# Shaping a minibinder for an actinomycete response regulator

The surface this binder covers is made of a short stretch of helix, the end of a strand and the neighboring loops, with both hydrophobic and polar side chains on display. It belongs to a response regulator from Actinomycetes, and the sequence shown may be just one domain of that protein.

Target sequence: MTAAVLVLIVEDESVFAQAHAQYVERTAGFEVAAVVRTVQEAMRALRADDTIALVLLDMNLPDAHGLAVLQQLRASGRGCDVIAVTAARDVEVVRQAVTQGVFAYLLKPFTYASFRAKLQHYGEYRGTLEETPGCGAGRRR

Starting binder: SVSEFVSEMLEFLEDVREILKEKGELDEVIDELIDRGMEEVLKLSKNPEAVIKVMQRVLEEIKEETKEFRRRRREAEQ

The two are predicted to dock like this:
């Protein structure tokens, strides 16, 4: 029996956060650990719960936007895996996020099918890491 | 497929409506935005790029109207 991958959702609009939480709960092997609205709240959640494995991180939040969101989250000292979520289509933003080591990148709006595929790929990646433990490298879709 | 994409977008808008209803935040303005968004998505169903743009606009409008609804509710409680 394998424990579920615990997911932190970082999204400032609560109705969209809850919709995304429902997507997580529909995906076998994944559960929502918490939903927070800001980078500061995300850092606090990561410090309070070392079982959180994956962060769904909106790249435009009230207290930070763009790559600053990821950089500030990394300052928490946790090596959590990140799936970056944004409306931006700028190739440079995507390239920089990959350079910063996000696991995957999702453009809003996304389908449940696309979302599920990213989580399932992460689950496969994580299964490999459990055989040879270590923080994951950024993996593009 | 394109039809699966459109179906998922309509389902997402319906999910948003249900969540807003559960939270007591679904008023007539927001409900109409969702209905019109769904109609527009259906009209553009053969053009995924157009559907993406409509969805982005509609979701942003919903976000803004939900903020306004919460502001009015807060003021009425004073």
């Amino acid at each position: 029996m394998t424990a579920a991958v615990l997911v932190l959702i970082v999204e400032d609009e609560s109705v969209f956060a809850q919709a995304h939480a429902q997507y997580v709960e529909r995906t076998a092997g994944f559960e929502v650990a918490a939903v927070v609205r800001t980078v500061q709240e995300a850092m606090r959640a990561l410090r309070a719960d070392d079982t959180i494995a994956l962060v769904l991180l909106d790249m435009n939040l009230p207290d930070a936007h763009g790559l600053a969101v990821l950089q500030q989250l990394r300052a928490s000292g946790r090596g959590c895996d990140v799936i970056a979520v944004t409306a931006a289509r700028d190739v440079e933003v995507v390239r920089q996020a990959v350079t910063q080591g996000v696991f995957a990148y999702l453009l809003k709006p996304f389908t449940y099918a696309s979302f599920r595929a990213k989580l399932q790929h992460y689950g496969e990646y994580r299964g490999t890491l459990e055989e040879t433990p270590g923080c994951g490298a950024g993996r593009r879709r | 497929s394109v039809s699966e994409f459109v179906s998922e977008m309509l389902e997402f808008l319906e999910d948003v409506r249900e969540i807003l209803k559960e939270k007591g935040e679904l008023d007539e303005v927001i409900d109409e935005l969702i209905d019109r968004g769904m109609e527009e998505v259906l009209k553009l169903s053969k053009n995924p790029e157009a559907v993406i743009k409509v969805m982005q606009r509609v979701l942003e409008e919903i976000k803004e109207e939900t903020k306004e609804f919460r502001r009015r509710r807060r003021e009425a409680e004073q």

The binder has 78 residues and faces the target with helices 1 and 3. All structures and binding outcomes here are computed predictions, not measurements. Each round alters the parent sequence, meaning the best design so far, and is judged against it. Every change is in the binder.

## 1. Thr66Val

Thr66, on helix 3, only grazes the target's Glu13. What is the predicted impact of Thr66Val on binding strength?

Result: Predicted binding strength increases, and Val66 is kept.

Valine makes the same faint contact, so the interface does not explain the gain. Replacing a hydroxyl with a methyl may suit the binder's own helical packing.

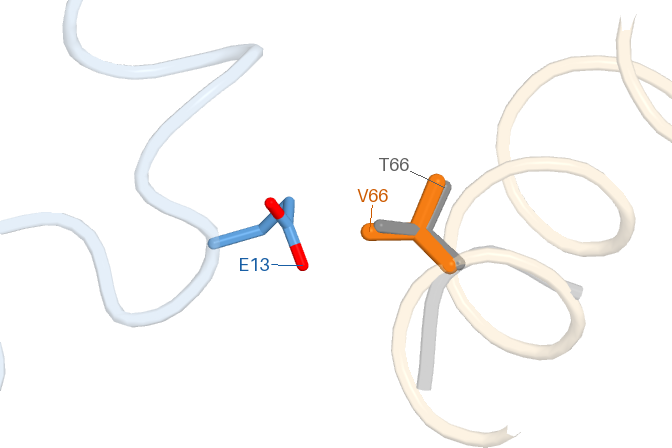
Thr66Val beside target Glu13, with the old side chain in gray, the new one in orange and target residues in blue. Each close-up shows one of several predicted models, with close polar atoms joined by dashes; only those that persist from model to model count as bonds in the text.

## 2. Asp15Leu and Val29Ile

Neither Asp15 on helix 1 nor Val29 on helix 2 has a steady hold on the target. Imagine a binder that differs from the parent sequence only by Asp15Leu and Val29Ile. How would its affinity compare?

Result: Predicted affinity is higher, and both changes carry forward.

Leu15 rests against target Ala19, while Ile29 stays clear of the interface. A hydrophobic side chain plausibly suits alanine's methyl group better than a charged one, though the changes are not tested separately.

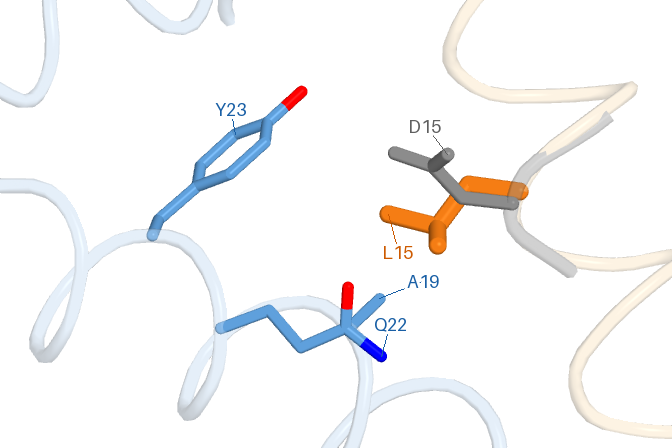
Asp15Leu with target Ala19, Gln22 and Tyr23.

## 3. Met55Gly

Met55, on helix 3, packs against the target's Pro109. Does Met55Gly make the binder stickier?

Result: No, it is predicted to be far less sticky, so Met55 stays.

Glycine hardly reaches Pro109. Binder Met9 also slips off target Thr111, and new hydrogen bonds from binder Glu8 do not compensate. Removing the side chain probably leaves a hollow beside the proline ring, and glycine tends to loosen helices too.

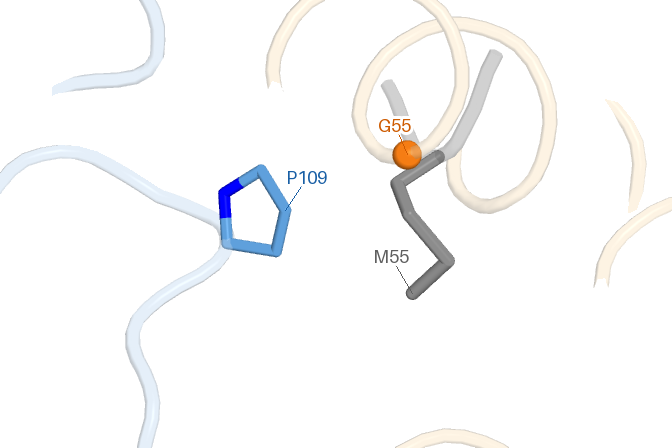
Met55Gly next to target Pro109.

## 4. Gln56Glu and Leu59Ser

On helix 3, Gln56 hydrogen-bonds to the backbone of target Lys108 and leans on Pro109, while Leu59 packs against target Phe16. What do Gln56Glu and Leu59Ser do to binding strength?

Result: Predicted binding strength falls sharply, and both are discarded.

Glu56 trades its old contacts for a salt bridge with target Arg89. Ser59 still meets Phe16, but binder Val16 no longer does. Either change could be responsible: glutamate lacks glutamine's hydrogen-bond donor, and serine is a small, polar cover for an aromatic ring.

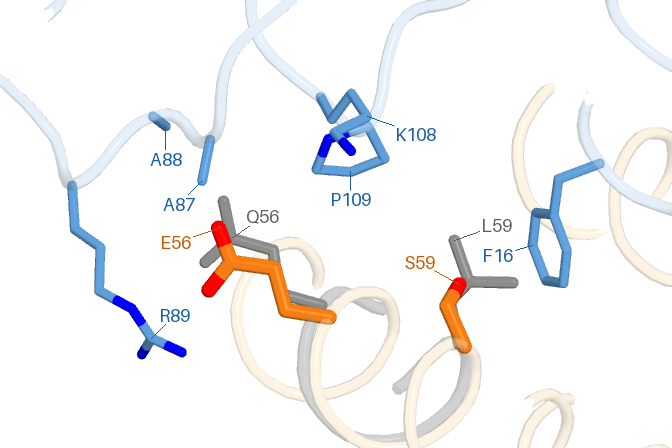
Gln56Glu and Leu59Ser with target Phe16, Arg89, Lys108 and Pro109.

## 5. Glu8Ile and Lys63Leu

Glu8, on helix 1, lies against target Thr111. Lys63, on helix 3, forms a salt bridge with target Asp12 and packs against Glu13 and Phe16. How would affinity compare in a version carrying Glu8Ile and Lys63Leu?

Result: Predicted affinity is much lower, and the parent sequence stands.

The modeled binder finds no reliable placement, so its contacts cannot be read or the loss traced to either change.

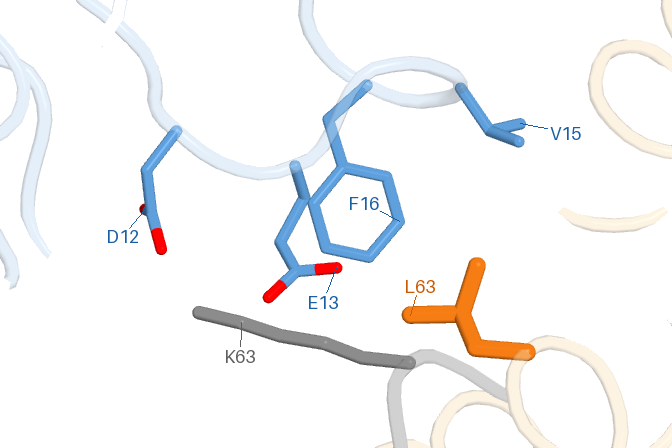
Lys63Leu with target Asp12, Glu13, Val15 and Phe16.

## 6. Glu8Trp and Glu22Val

Glu8 touches target Thr111, while Glu22, farther along helix 1, has no lasting target contact. Do Glu8Trp and Glu22Val make the binder stickier?

Result: No, it is expected to be much less sticky, and neither is kept.

Trp8 spreads across target Thr111, Tyr112 and Ala113, and Val22 remains unengaged. These contacts do not explain the drop. The bulky ring may fit awkwardly, or valine may weaken the helix.

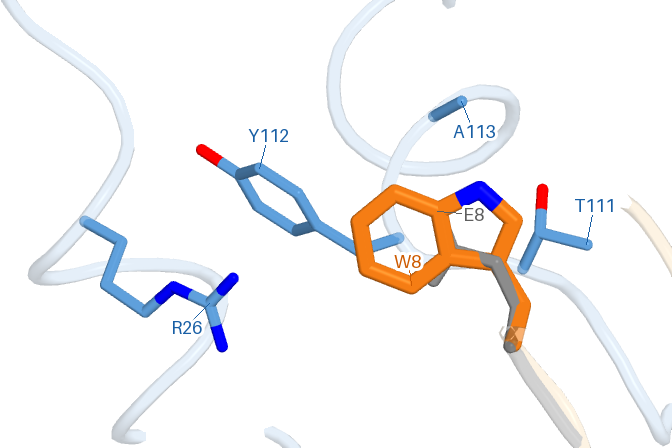
Glu8Trp with target Arg26, Thr111, Tyr112 and Ala113.

## 7. Lys23Arg and Arg70Met

Lys23 on helix 1 and Arg70 on helix 3 both hydrogen-bond to target Ser14, and Arg70 also forms a salt bridge with target Glu13. How do Lys23Arg and Arg70Met affect binding strength?

Result: Modeled binding strength decreases greatly, so both are dropped.

Arg23 bonds to Ser14, including its backbone, and reaches target Gln18. Met70 loses hold of the target. The missing charge pair at position 70 is the likelier cause, although this round cannot separate the changes.

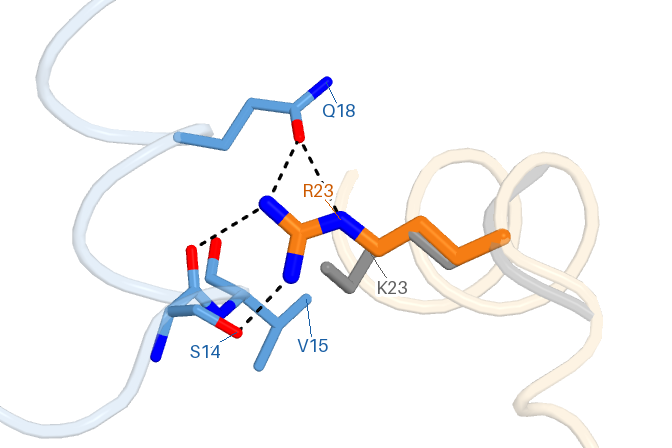
Lys23Arg with target Ser14, Val15 and Gln18.

## 8. Met55Leu and Leu59Gly

Met55 and Leu59, a turn apart on helix 3, cover target Pro109 and Phe16 respectively. Picture the parent sequence with Met55Leu and Leu59Gly. Would its affinity differ?

Result: Computed affinity is far lower, and the parent sequence is retained.

No trustworthy binding arrangement emerges. Glycine at 59 could uncover Phe16 and destabilize the helix, but the branched leucine at 55 may also contribute.

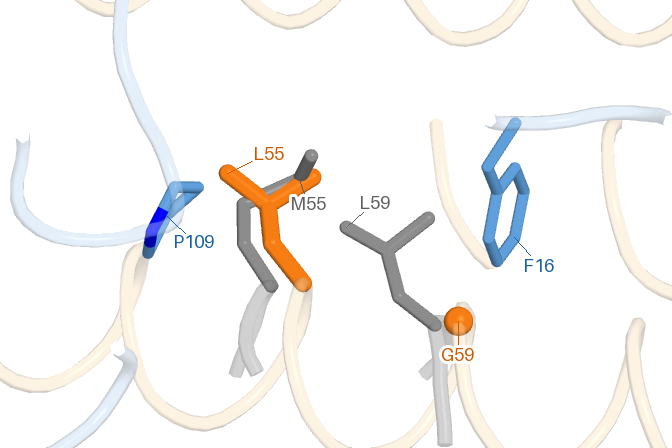
Met55Leu and Leu59Gly with target Phe16 and Pro109.

## 9. Lys63Ala

Lys63 pairs its charge with target Asp12 and lays its side chain along Glu13 and Phe16. Does Lys63Ala make the binder stickier?

Result: No, it is predicted to be about equally sticky, and Lys63 stays for the next round.

Ala63 still touches Phe16, and binder Lys67 takes over the salt bridge with Asp12. This substitute may be why the change costs so little. It also suggests that losing the charge at 63 is not enough to explain round 5.

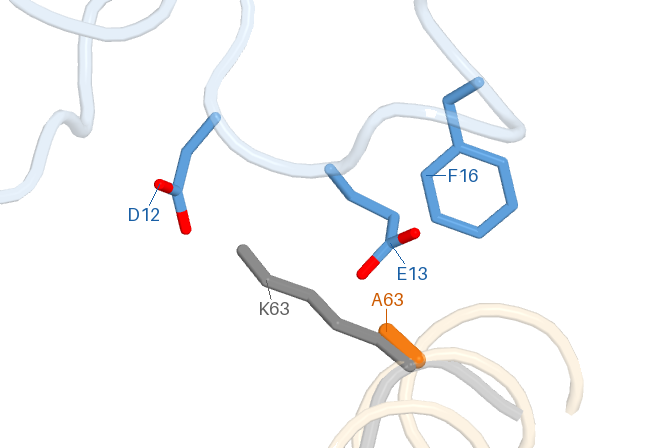
Lys63Ala with target Asp12, Glu13 and Phe16.

## 10. Ser45Ala

Ser45 sits in a binder loop with no regular target contact. What impact does Ser45Ala have on binding strength?

Result: Predicted binding strength is essentially unaffected, and the parent sequence remains.

Alanine likewise stays off the target, which fits a small change away from the interface making little difference.

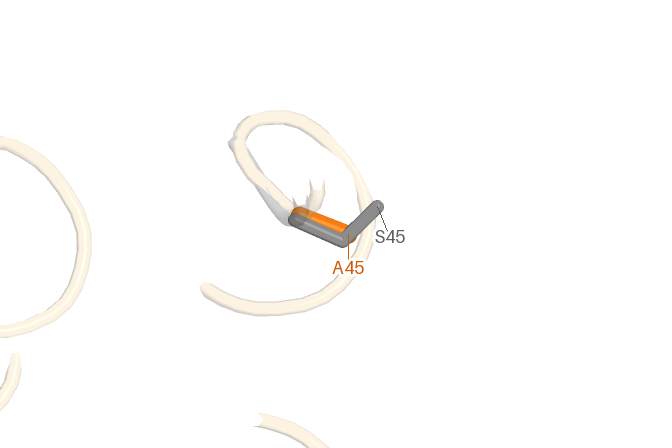
Ser45Ala, with no target residue close enough to be drawn.

## 11. Leu42Arg and Ile52His

Leu42, on helix 2, is out of steady contact with the target, and Ile52, on helix 3, just brushes target Pro109. Suppose the binder gains Leu42Arg and Ile52His. How would its affinity compare?

Result: Predicted affinity is higher, and both join the parent sequence.

His52 packs against target Leu107 and Pro109 and hydrogen-bonds to the proline's backbone. Binder Leu59 now reaches Pro109 too, while Arg42 has no target partner. Histidine's mix of flat ring and polar nitrogens probably suits this spot, though a contribution from Arg42 cannot be excluded.

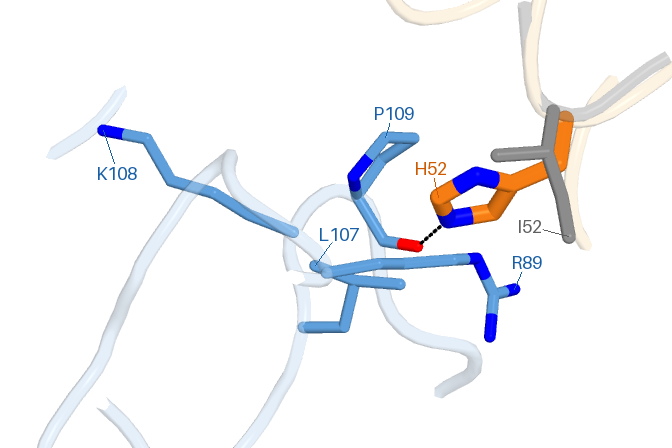
Ile52His with target Arg89, Leu107, Lys108 and Pro109.

## 12. Arg36Ser and Arg70Glu

Arg36, on helix 2, does not engage the target, whereas Arg70 holds target Glu13 and Ser14. Do Arg36Ser and Arg70Glu make the binder stickier?

Result: No, it is modeled as far less sticky, and both arginines stay.

Ser36 remains off the interface, and Glu70 puts a negative charge close to the negative Glu13. Repulsion replacing attraction is the likely explanation. Together with round 7, this points toward a positive charge at 70, although neither round changes it alone.

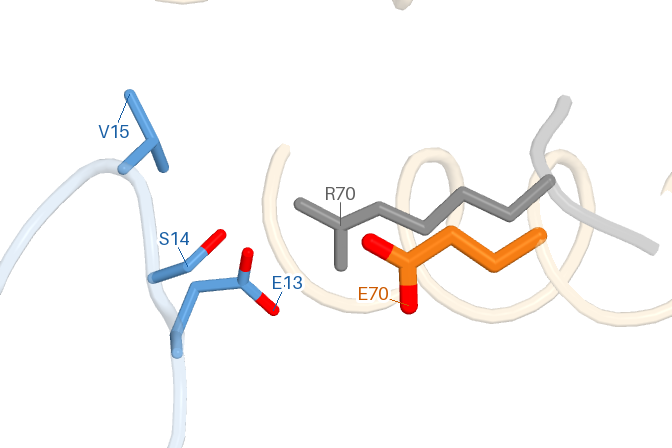
Arg70Glu with target Glu13, Ser14 and Val15.

## 13. Ile19Val, Leu20Ala, Arg36Lys and Leu59Ser

On helix 1, Ile19 packs against target Val15, Gln18 and Ala19, and Leu20 against Val15. Arg36 has no target partner, and Leu59 spans target Phe16 and Pro109. What is the combined impact of Ile19Val, Leu20Ala, Arg36Lys and Leu59Ser?

Result: Predicted binding strength drops steeply, and all are set aside.

Val19 no longer reaches Ala19, Ala20 still touches Val15, Ser59 loses Pro109, and Lys36 stays out of contact. Shrinking several hydrophobic side chains probably thins the packing, but no single change can be blamed.

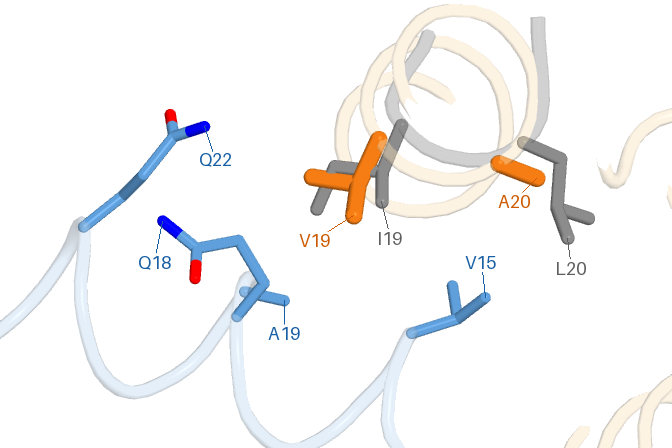
Ile19Val and Leu20Ala with target Val15, Gln18, Ala19 and Gln22.

## 14. Glu8Gly and Val16Gln

In the current parent sequence, Glu8 rests on target Thr111 and hydrogen-bonds to the backbone of Tyr112 and Ala113. Val16, also on helix 1, packs against target Phe16. Imagine adding Glu8Gly and Val16Gln. Where would affinity stand?

Result: Expected affinity is much lower, so neither is adopted.

Gly8 scarcely meets Thr111, and Gln16 shifts from Phe16 to target Val15. Binder Lys63 also lets go of Phe16 and Asp12. A polar amide may disturb the packing around Phe16, though the loss of Glu8's bonds is not tested separately here.

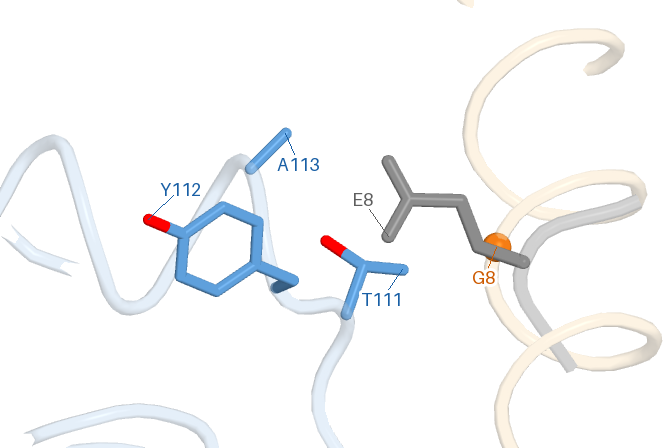
Glu8Gly with target Thr111, Tyr112 and Ala113.

## 15. Leu33Ile and Met55Gly

Leu33, on helix 2, makes no consistent target contact, while Met55 sits against target Pro109. Do Leu33Ile and Met55Gly make the binder stickier?

Result: No, it is predicted to be far less sticky, and the parent sequence holds.

Ile33 stays off the target, and Gly55 only skims Pro109. As in round 3, binder Met9 loses target Thr111. Met55Gly alone causes a large predicted loss there, so it is probably the main cause here.

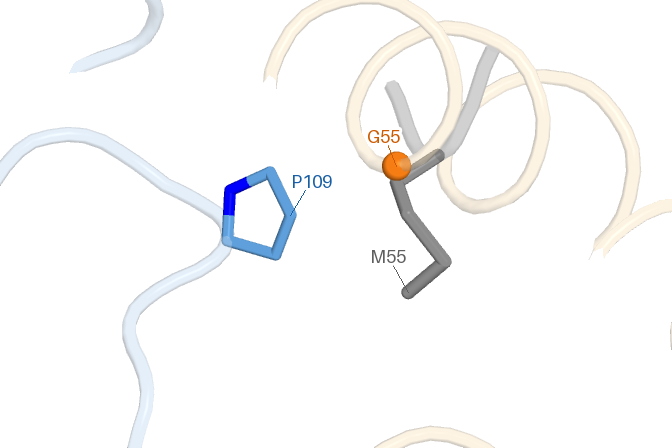
Met55Gly beside target Pro109.

## 16. Glu8Gly, Ser45Ala, Val54Ala and Lys63Ala

Glu8 contacts target Thr111 through Ala113, and Lys63 contacts target Asp12, Glu13 and Phe16. Ser45 in the loop and Val54 on helix 3 have no steady target partners. What do Glu8Gly, Ser45Ala, Val54Ala and Lys63Ala together do to binding strength?

Result: Predicted binding strength increases, and all four carry forward.

Gly8 barely reaches Thr111, Ala63 keeps only Phe16, and Ala45 and Ala54 remain unengaged. Helix 1 gains packing elsewhere: Met9 meets target Phe110, Phe12 meets target Pro109, and Leu15 meets target Tyr23.

The helix may settle more snugly, but these contacts also appear in designs that fare poorly, so they do not fully explain the gain. Since Gly8 is tolerated here, Val16Gln becomes the stronger suspect in round 14.

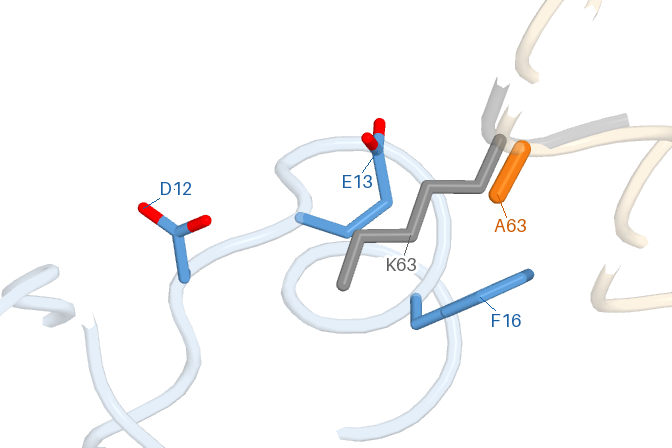
Lys63Ala alongside target Asp12, Glu13 and Phe16.

## 17. His52Glu and Met55Ile

His52 packs against target Leu107 and Pro109 and bonds to the proline's backbone, while Met55 also lies on Pro109. Consider a version with His52Glu and Met55Ile. How would its affinity compare?

Result: Predicted affinity is lower, and neither is kept.

Glu52 swaps the histidine's contacts for a salt bridge with target Arg89, and Ile55 still packs against Pro109. Binder Phe12 loses Pro109, and Gln56 loses a hydrogen bond to target Ala87's backbone. The charge pair seems a poor exchange for the ring, though isoleucine may share responsibility.

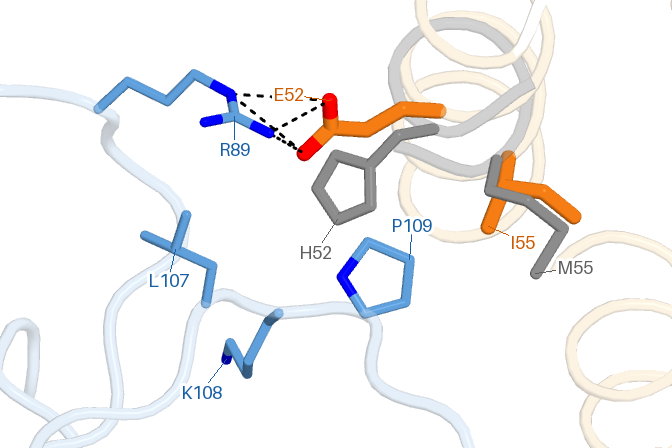
His52Glu and Met55Ile with target Arg89, Leu107, Lys108 and Pro109.

## The final design

The best design comes from round 16. It carries Glu8Gly, Asp15Leu, Val29Ile, Leu42Arg, Ser45Ala, Ile52His, Val54Ala, Lys63Ala and Thr66Val. It is predicted to bind far better than the starting binder, with a confidently modeled interface.

Final binder: SVSEFVSGMLEFLELVREILKEKGELDEIIDELIDRGMEEVRKLAKNPEAVHKAMQRVLEEIAEEVKEFRRRRREAEQ

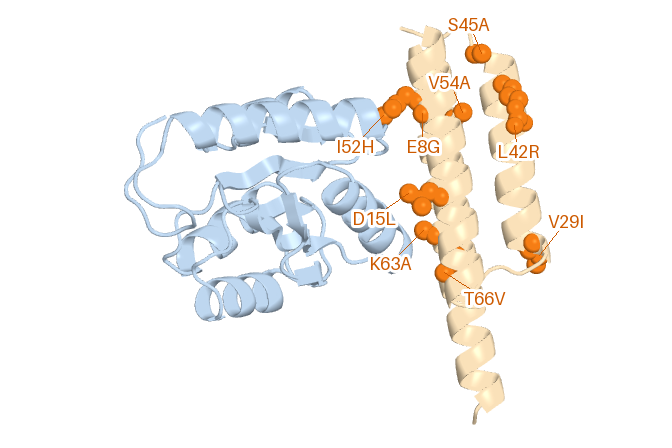
The final complex, with the target in pale blue, the binder in pale orange and side chains that differ from the start as orange spheres.

## What this target wants

The predictions favor hydrophobic cover over the target's helix and its Pro109 loop. On binder helix 1, Phe5 and Met9 cover the loop, Phe12 bridges loop and helix, and Leu15, Val16, Ile19 and Leu20 lie along the target's helix. On binder helix 3, Met55 supplies bulk against target Pro109, and Leu59 spans Pro109 and Phe16. Position 55 has the most direct support, since most other interface positions are changed only in combination or left untested.

Around this core, the models favor well-placed polar groups: binder His52 and Gln56 bonding to the target's backbone, Lys23 reaching target Ser14, and a positive Arg70 facing target Glu13. Binder positions 8 and 63 can be small, while designs with bulky hydrophobic residues there fare poorly.

The predictions argue against glycine at binder position 55, glycine or serine at 59, a polar residue at 16, trimming 19 and 20 together, and a neutral or negative side chain at 70. They also give no reason to trade the contacts of His52 or Gln56 for a salt bridge with target Arg89.